# Covering a greasy helical groove and an exposed strand edge

This site sets a binder two chemical problems at once. One part is a pair of helices whose exposed faces mix greasy side chains with charged ones, so a binder must bury oil without stranding charge. The other is the open edge of a β-strand, whose backbone hydrogen-bonding groups need partners. The target is the HK97 gp10 family phage protein from Bacillaceae. No laboratory measurement enters this account: the structures and the effects on binding are all computed predictions.

Target sequence: MSRVRINFHNTINEITAAVKATSEDVMEKAMTDLVRVSSETTPFEEGDLEDSWGKEVNVSGDEIIGTVDYRVFNQGFNYAIWTHEMNYNLGELSQAKAGGDGLSGAHYPVGNKYLTRPHEGEAPTYRKMFEKEIKNKLKNM

Starting binder sequence: QRIEFKVNTSFDKVSKEFEKVLEENKDKDPIEVLKEFIPTVKKKLAKIIMKVLLKMEKKQFAAQ

## The site and the starting design

The binder was a 64-residue minibinder with one strand and two helices. Strand 1 was modelled along the target's edge strand, roughly Glu63 to Val68. Helix 1 and helix 2 lay over the target's first helix, around Val4, Phe8, Ile12 and Ile15, and helix 2 also reached the target's C-terminal helix. Each round below was compared with the parent sequence, meaning the best design up to that point.

## The two ends of helix 2

Round 1 made the mutation Q60M near the end of helix 2, where binder Gln60 had no lasting contact with the target. Predicted binding was essentially unchanged, so the parent sequence stayed as it was. Met60 now touched target Ile81 and Glu85. One of those neighbours is charged and offers little to a greasy side chain, which may be why the extra contact brought no gain.

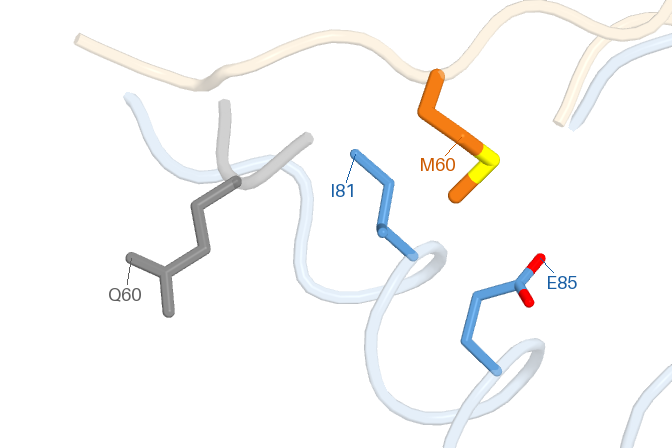
Close-up of Q60M with the old binder laid onto the new pose, old side chain gray, new one orange, and target residues Ile81 and Glu85 blue. Each close-up shows one of several predicted models, with close polar atoms joined by dashes; the text follows the consensus of the predictions, so the two can differ.

Round 2 moved to the start of helix 2 with I31E. Binder Ile31 had rested against target Val4. The mutation was predicted to improve binding, and it was carried forward. Glu31 still touched Val4, but its side chain also hydrogen-bonded to the backbone of Val4 and to Asn7. A polar side chain probably suits this spot because polar partners are within reach.

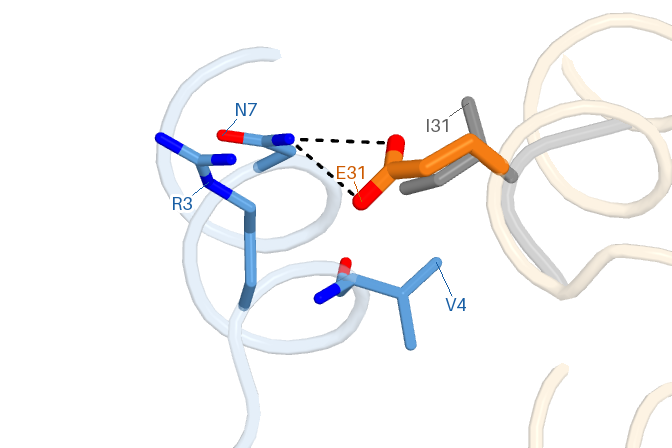
Close-up of I31E with target residues Arg3, Val4 and Asn7.

## The edge strand and the loop after it

Round 3 combined V7L + T9V. Binder Val7 had paired backbone to backbone with target Ile64 and touched Phe130, while binder Thr9 lay on Lys20 and paired through its backbone with Asp62. Computed binding neither rose nor fell appreciably, and the parent sequence was kept. Leu7 now paired with Asp62 and touched Val19, and Val9 lost its lasting contacts. Elsewhere, binder Leu53 and Met56 reached target Glu131 and Phe130. Gains and losses may simply have offset each other.

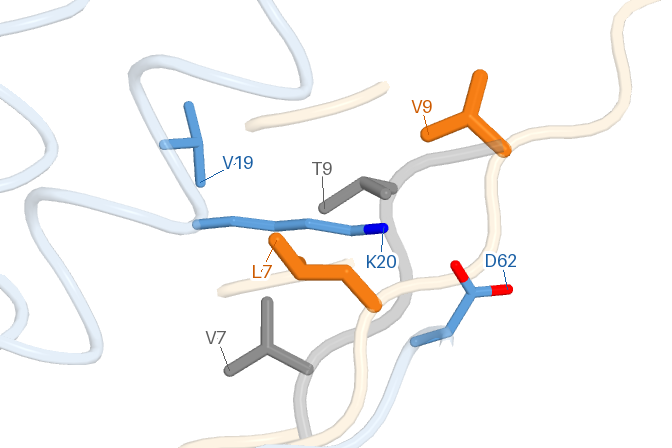
Close-up of V7L + T9V with the old binder laid onto the new pose and target residues Val19, Lys20 and Asp62.

Round 4 tested R2Q + N8D, also on strand 1. Binder Arg2 had lain against target Thr67, and binder Asn8 only grazed Asp62. The pair scored level with the parent sequence, which again stood. Gln2 kept the Thr67 contact and Asp8 still only grazed Asp62. With the local contacts so little altered, a flat result is unsurprising.

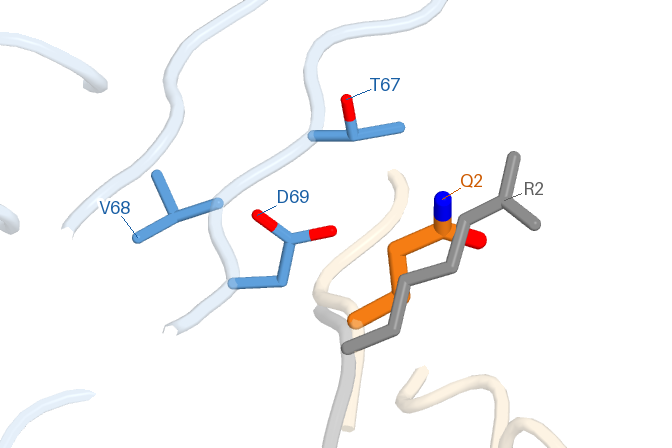
Close-up of R2Q with target residues Thr67, Val68 and Asp69.

## The chain ends and the surface around Phe8

In round 5, Q60G + F61Y changed two neighbours near the binder's C-terminus, neither of which had held a steady contact. No meaningful difference in binding was predicted, and the mutations were not kept. Gly60 touched nothing lasting, and Tyr61 only brushed target Leu115 and Thr116. The likely reason is that these positions contributed little in this parent sequence.

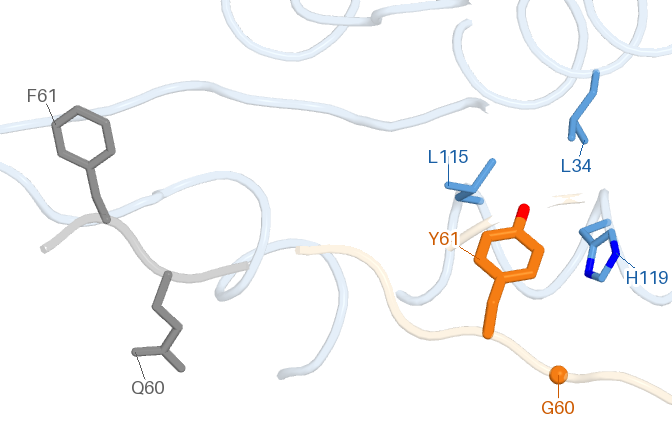
Close-up of Q60G + F61Y with the old binder laid onto the new pose and target residues Leu34, Leu115 and His119.

Round 6 paired Q1F + L34Y. Binder Gln1 had touched target His84 and Leu115, and binder Leu34, in helix 2, had covered Val4, Asn7 and Phe8. Together the mutations were expected to hurt binding, so the parent sequence remained. Yet the new side chains made more contacts: Phe1 added Tyr70, Ala80 and Ile81, and Tyr34 kept its three neighbours and hydrogen-bonded to Thr11. Meanwhile binder Val14 and Ser15 lost Phe8, and Glu31 lost its bond to Asn7. The bulkier side chains may have disturbed these neighbours, though the pair cannot show which one was responsible.

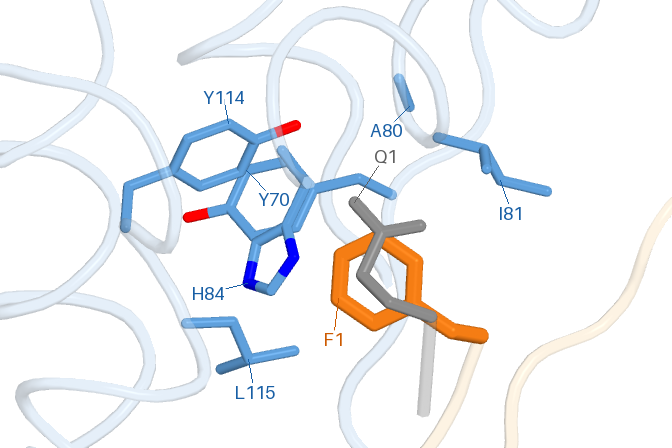
Close-up of Q1F with target residues Tyr70, Ala80, Ile81, His84, Tyr114 and Leu115.

Round 7 made one mutation in helix 1, S15E, where binder Ser15 had rested on target Phe8. It came out on a par with the parent sequence, which was retained. Glu15 kept Phe8 and added both contact and a hydrogen bond with His9. The cost of pulling a charged group out of water may have cancelled the benefit of that bond.

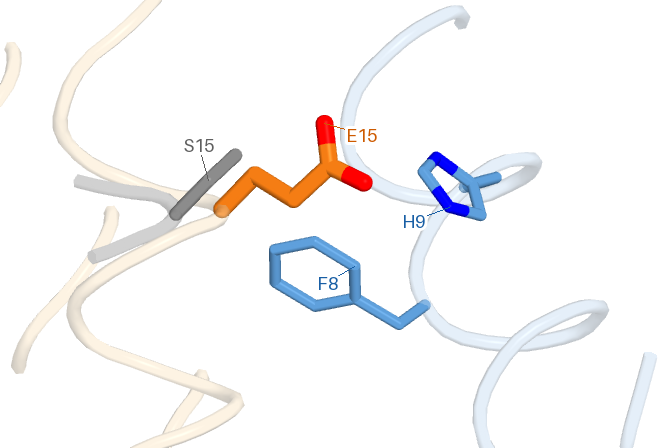
Close-up of S15E with target residues Phe8 and His9.

## Strand 1 and the face of helix 2

Round 8 joined I3A on strand 1 to P30W at the start of helix 2. Binder Ile3 had touched target Leu115 and His119 and paired through its backbone with Val68, while binder Pro30 had touched Val4. Predicted binding was weaker, and neither mutation was kept. Both new residues held the same listed partners, but binder Val14, Glu19 and Glu31 lost contacts with Phe8, Arg5 and Val4 respectively. Alanine's smaller greasy surface may have contributed, but the effect cannot be divided between the two mutations.

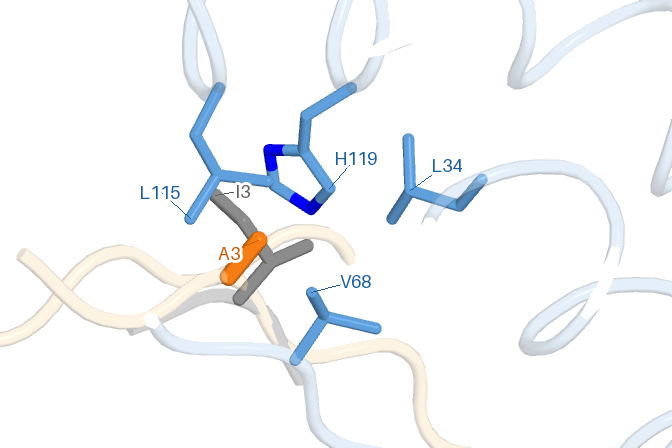
Close-up of I3A with target residues Leu34, Val68, Leu115 and His119.

Round 9 combined Q1K + F37T. Binder Gln1 still touched target His84 and Leu115, and binder Phe37 sat against Phe8. The double mutant was inferior by the score, and the parent sequence stood. Lys1 kept both neighbours and formed a salt bridge with Glu85, whereas Thr37 had no lasting contact. A small, polar threonine is a poor substitute for an aromatic ring beside Phe8, which may have outweighed the new salt bridge.

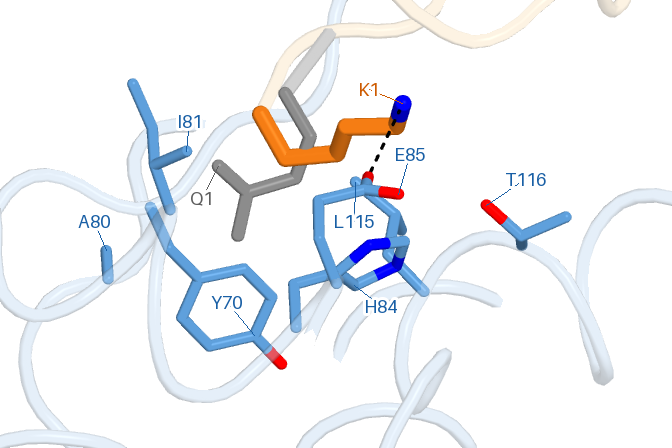
Close-up of Q1K with target residues Tyr70, Ala80, Ile81, His84, Glu85, Leu115 and Thr116.

Round 10 changed position 37 again, in E4L + F37L. Binder Glu4 had touched target Ile65, and Phe37 was in its usual place against Phe8. Computed binding went down sharply, and the mutations were dropped. The model could not place this binder reliably on the target, so there are no trustworthy new contacts to explain the fall or assign it to either mutation.

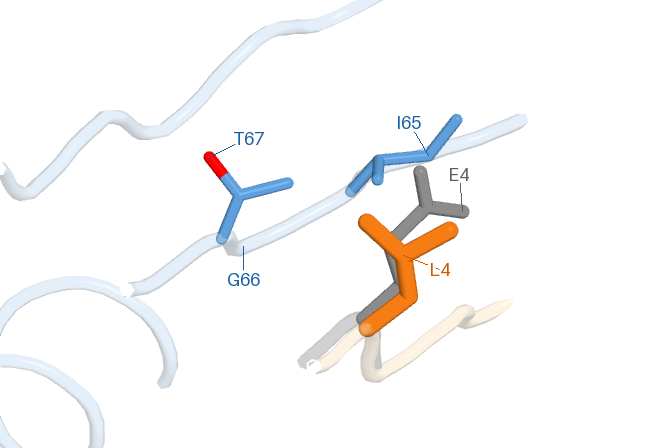
Close-up of E4L with target residues Ile65, Gly66 and Thr67.

Round 11 brought together F5W + E57I. Binder Phe5 had touched target Met27, Met31, His119 and Ala123 and paired through its backbone with Gly66, while binder Glu57 had no steady partner. Stronger binding was predicted, and both mutations entered the parent sequence. Trp5 kept all those contacts, added Tyr126 and Phe130, and hydrogen-bonded to His119. Ile57 now touched Ala123. Tryptophan's larger aromatic surface and isoleucine's greasy one plausibly both suit this area, but the round does not separate them.

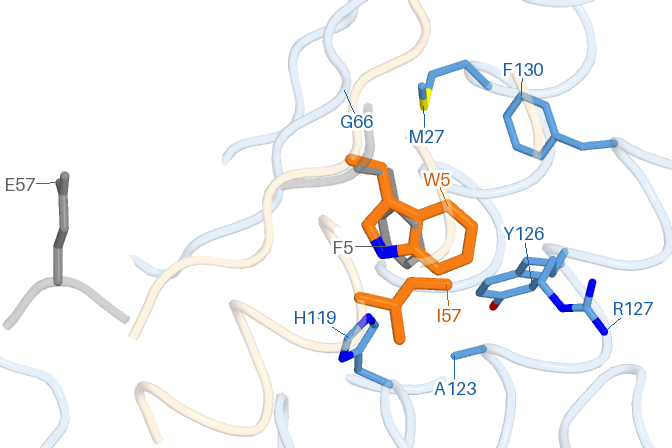
Close-up of F5W + E57I with target residues Met27, Gly66, His119, Ala123, Tyr126, Arg127 and Phe130.

## The Arg5 contact and the C-terminal helix

Round 12 tested E19M alone in helix 1. Binder Glu19 had formed a salt bridge with target Arg5. The mutation was expected to hurt binding badly, and the parent sequence was unchanged. Met19 still touched Arg5 but could not pair with its charge. Losing that attraction is the likeliest reason for the drop.

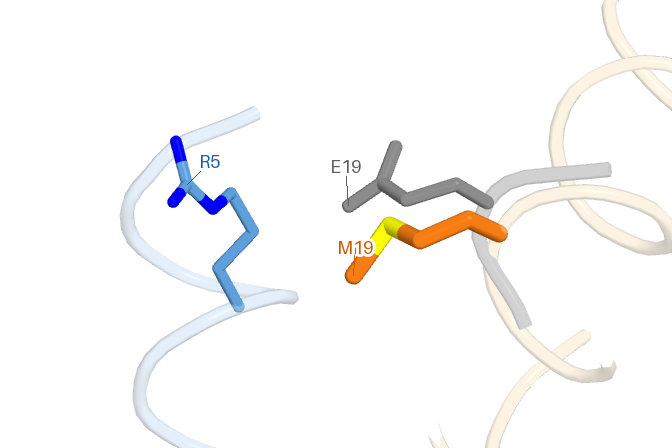
Close-up of E19M with target residue Arg5.

Round 13 made A46L + F61A in helix 2. Binder Ala46 had barely reached target Leu138, while binder Phe61 had touched His119 and Glu120. The pair was superior by the score and became part of the parent sequence. Leu46 now lay against Ile134 and Lys135, and Ala61 only brushed Glu120. Leucine's added greasy surface beside Ile134 may have more than repaid the contacts lost at position 61.

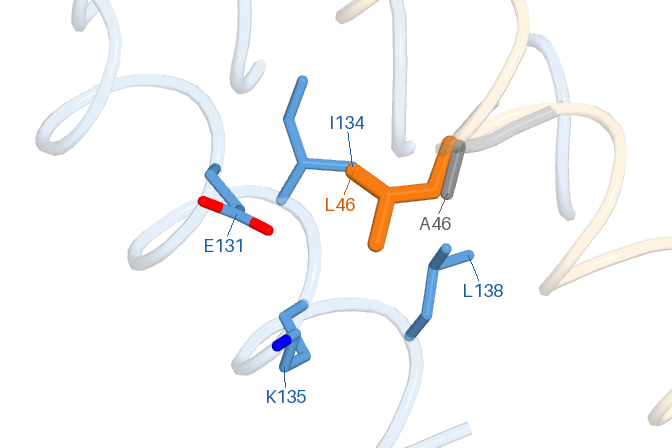
Close-up of A46L with target residues Glu131, Ile134, Lys135 and Leu138.

## Strand 1 and helix 1 revisited

Round 14 returned to two strand positions with R2Q + V7L. Binder Arg2 had touched target Thr67 and Asp69, and binder Val7 had touched Ser23 and Phe130 while pairing with Ile64. Binding was predicted to improve, and both mutations were carried forward. Gln2 kept its neighbours and hydrogen-bonded to Asp69. Leu7 kept Phe130 and the backbone pairing, and exchanged Ser23 for Met27. A larger greasy side chain next to methionine is a reasonable match, although the gain belongs to the pair.

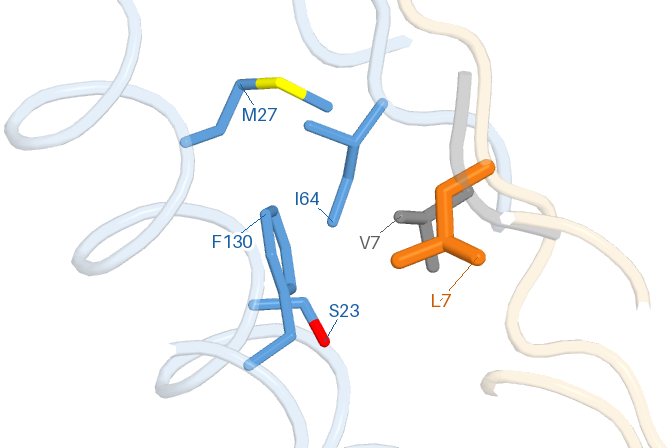
Close-up of V7L with target residues Ser23, Met27, Ile64 and Phe130.

Round 15 put arginine back at position 2, in Q2R + V14A. Binder Gln2 had the contacts just described, and binder Val14, in helix 1, had touched target Phe8 and Ile12. Computed binding went up again, and the parent sequence took on both mutations. Arg2 touched only Asp69, Ala14 merely grazed its old neighbours, and Glu31 lost its bond to the backbone of Val4. Binder Leu45 gained Thr16. With so much contact given up, the interface does not explain the improvement.

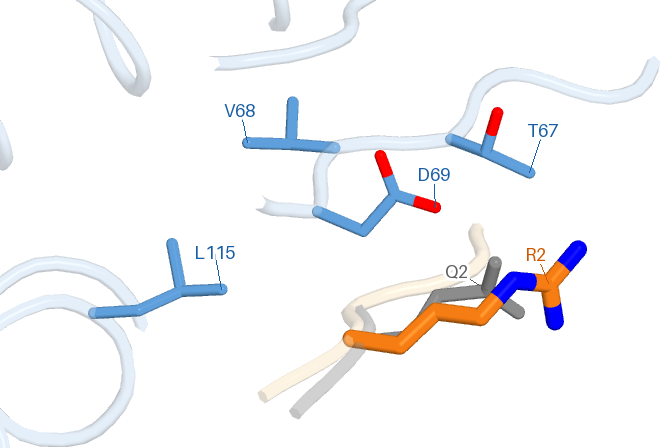
Close-up of Q2R with target residues Thr67, Val68, Asp69 and Leu115.

Round 16 enlarged two side chains with F18W + I57Y. Binder Phe18, in helix 1, had touched target Val4 and Phe8, and binder Ile57 had touched Ala123 and Arg127. Predicted binding was far weaker, and the parent sequence was kept. Trp18 exchanged Val4 for Ile12, and Tyr57 retained only Ala123. Binder Leu7 also lost Met27, and Asn8 lost Asp62. Extra bulk may have fitted poorly, but either mutation could be to blame.

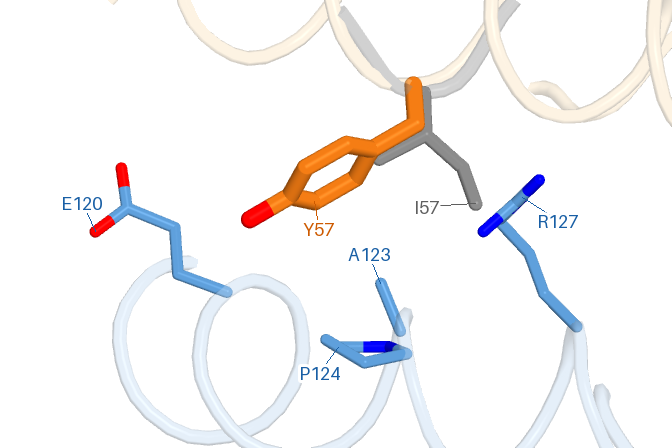
Close-up of I57Y with target residues Glu120, Ala123, Pro124 and Arg127.

## The Asp62 turn and the Val4–Phe8 surface

Round 17 combined T9D in the loop with E31T in helix 2. Binder Thr9 had touched target Val19 and Lys20 and bonded to Asp62 through both its backbone and its side chain. Binder Glu31 had touched Val4 and hydrogen-bonded to Asn7. The result was a severe predicted loss, and neither mutation was kept. Asp9 only grazed Asp62, and Thr31 only grazed Val4. Repulsion between the two aspartates probably contributed, as may the loss of the Asn7 bond.

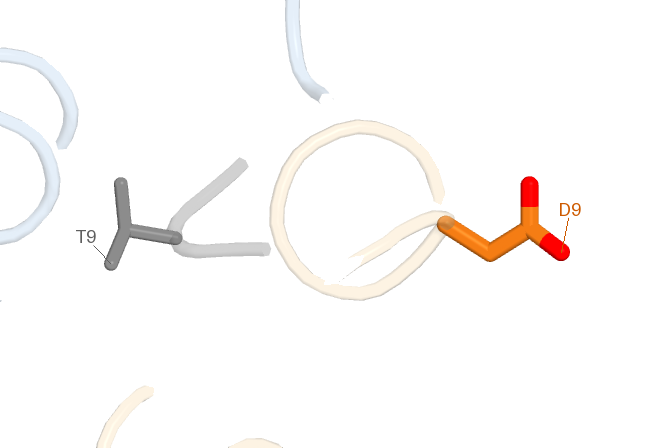
Close-up of T9D with the old binder laid onto the new pose, where no target residue is close enough to be drawn.

Round 18 made F18V + L54H. Binder Phe18 had again covered target Val4 and Phe8, and binder Leu54 had touched Arg127. The mutations were predicted to impair binding severely, and the parent sequence stood. Val18 touched Phe8, His9 and Ile12 but not Val4, while His54 barely met Arg127. Glu31 also lost its bond to Asn7. Valine's smaller, non-aromatic side chain may cover this surface less well, though L54H could share the blame.

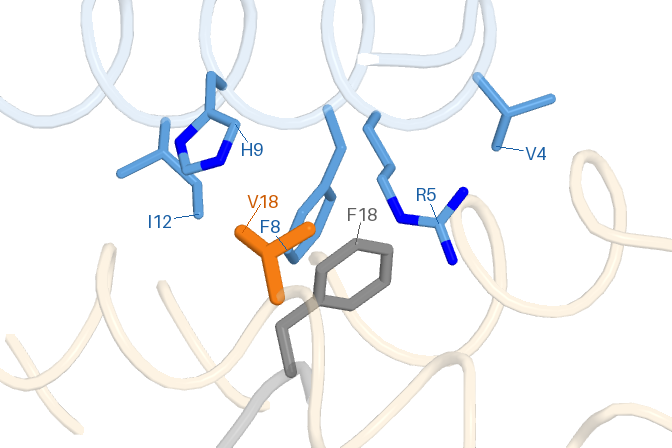
Close-up of F18V with target residues Val4, Arg5, Phe8, His9 and Ile12.

## The resulting interface

The best design overall was the parent sequence left by round 15. It differed from the start by F5W, V7L, V14A, I31E, A46L, E57I and F61A, and its predicted binding was far stronger.

Final binder sequence: QRIEWKLNTSFDKASKEFEKVLEENKDKDPEEVLKEFIPTVKKKLLKIIMKVLLKMIKKQAAAQ

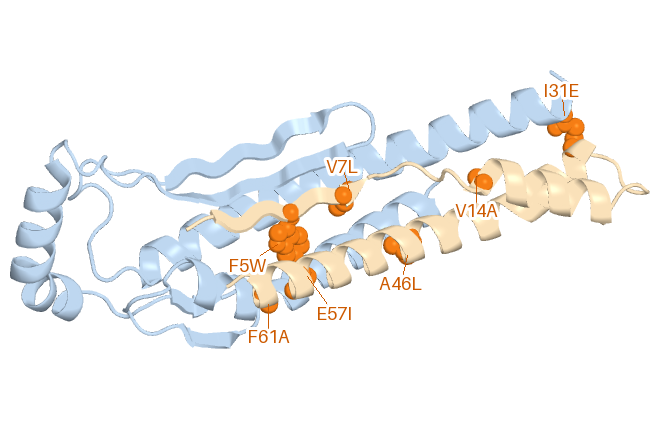
The whole final complex, target pale blue and binder pale orange, with the side chains that differ from the start shown as orange spheres.

## What this target wants from a binder

The predictions favor a strand that pairs with the target's exposed edge and places large greasy side chains over the helices behind it. Position 5 is the centre of that strand: tryptophan there met Met27, His119, Tyr126 and Phe130, and arrived in an improving pair. Leucine at position 7 was neutral in one pair and part of a gain in another, so it is acceptable and possibly helpful. Arginine and glutamine both worked at position 2, near Asp69.

Polar residues matter where they have a definite partner. The clearest evidence comes from single mutations: glutamate at position 31 helped beside Val4 and Asn7, and removing glutamate 19, the partner of Arg5, was very costly. Near Asp62, threonine at position 9 is the safer choice, and another negative charge is best avoided.

Around Phe8, the predictions favor keeping phenylalanine at positions 18 and 37. Every replacement tried there came in a losing pair, so the caution is reasonable but not proven. Along helix 2, leucine at 46 and isoleucine at 57 suit the greasy patches near Ile134 and Ala123, again on the evidence of pairs. The end of that helix seems more forgiving, since changes at position 60 made little difference.

The broader lesson is that more contacts did not reliably mean stronger predicted binding. Size, greasiness and charge had to suit the neighbours, and added bulk often came with contacts lost elsewhere.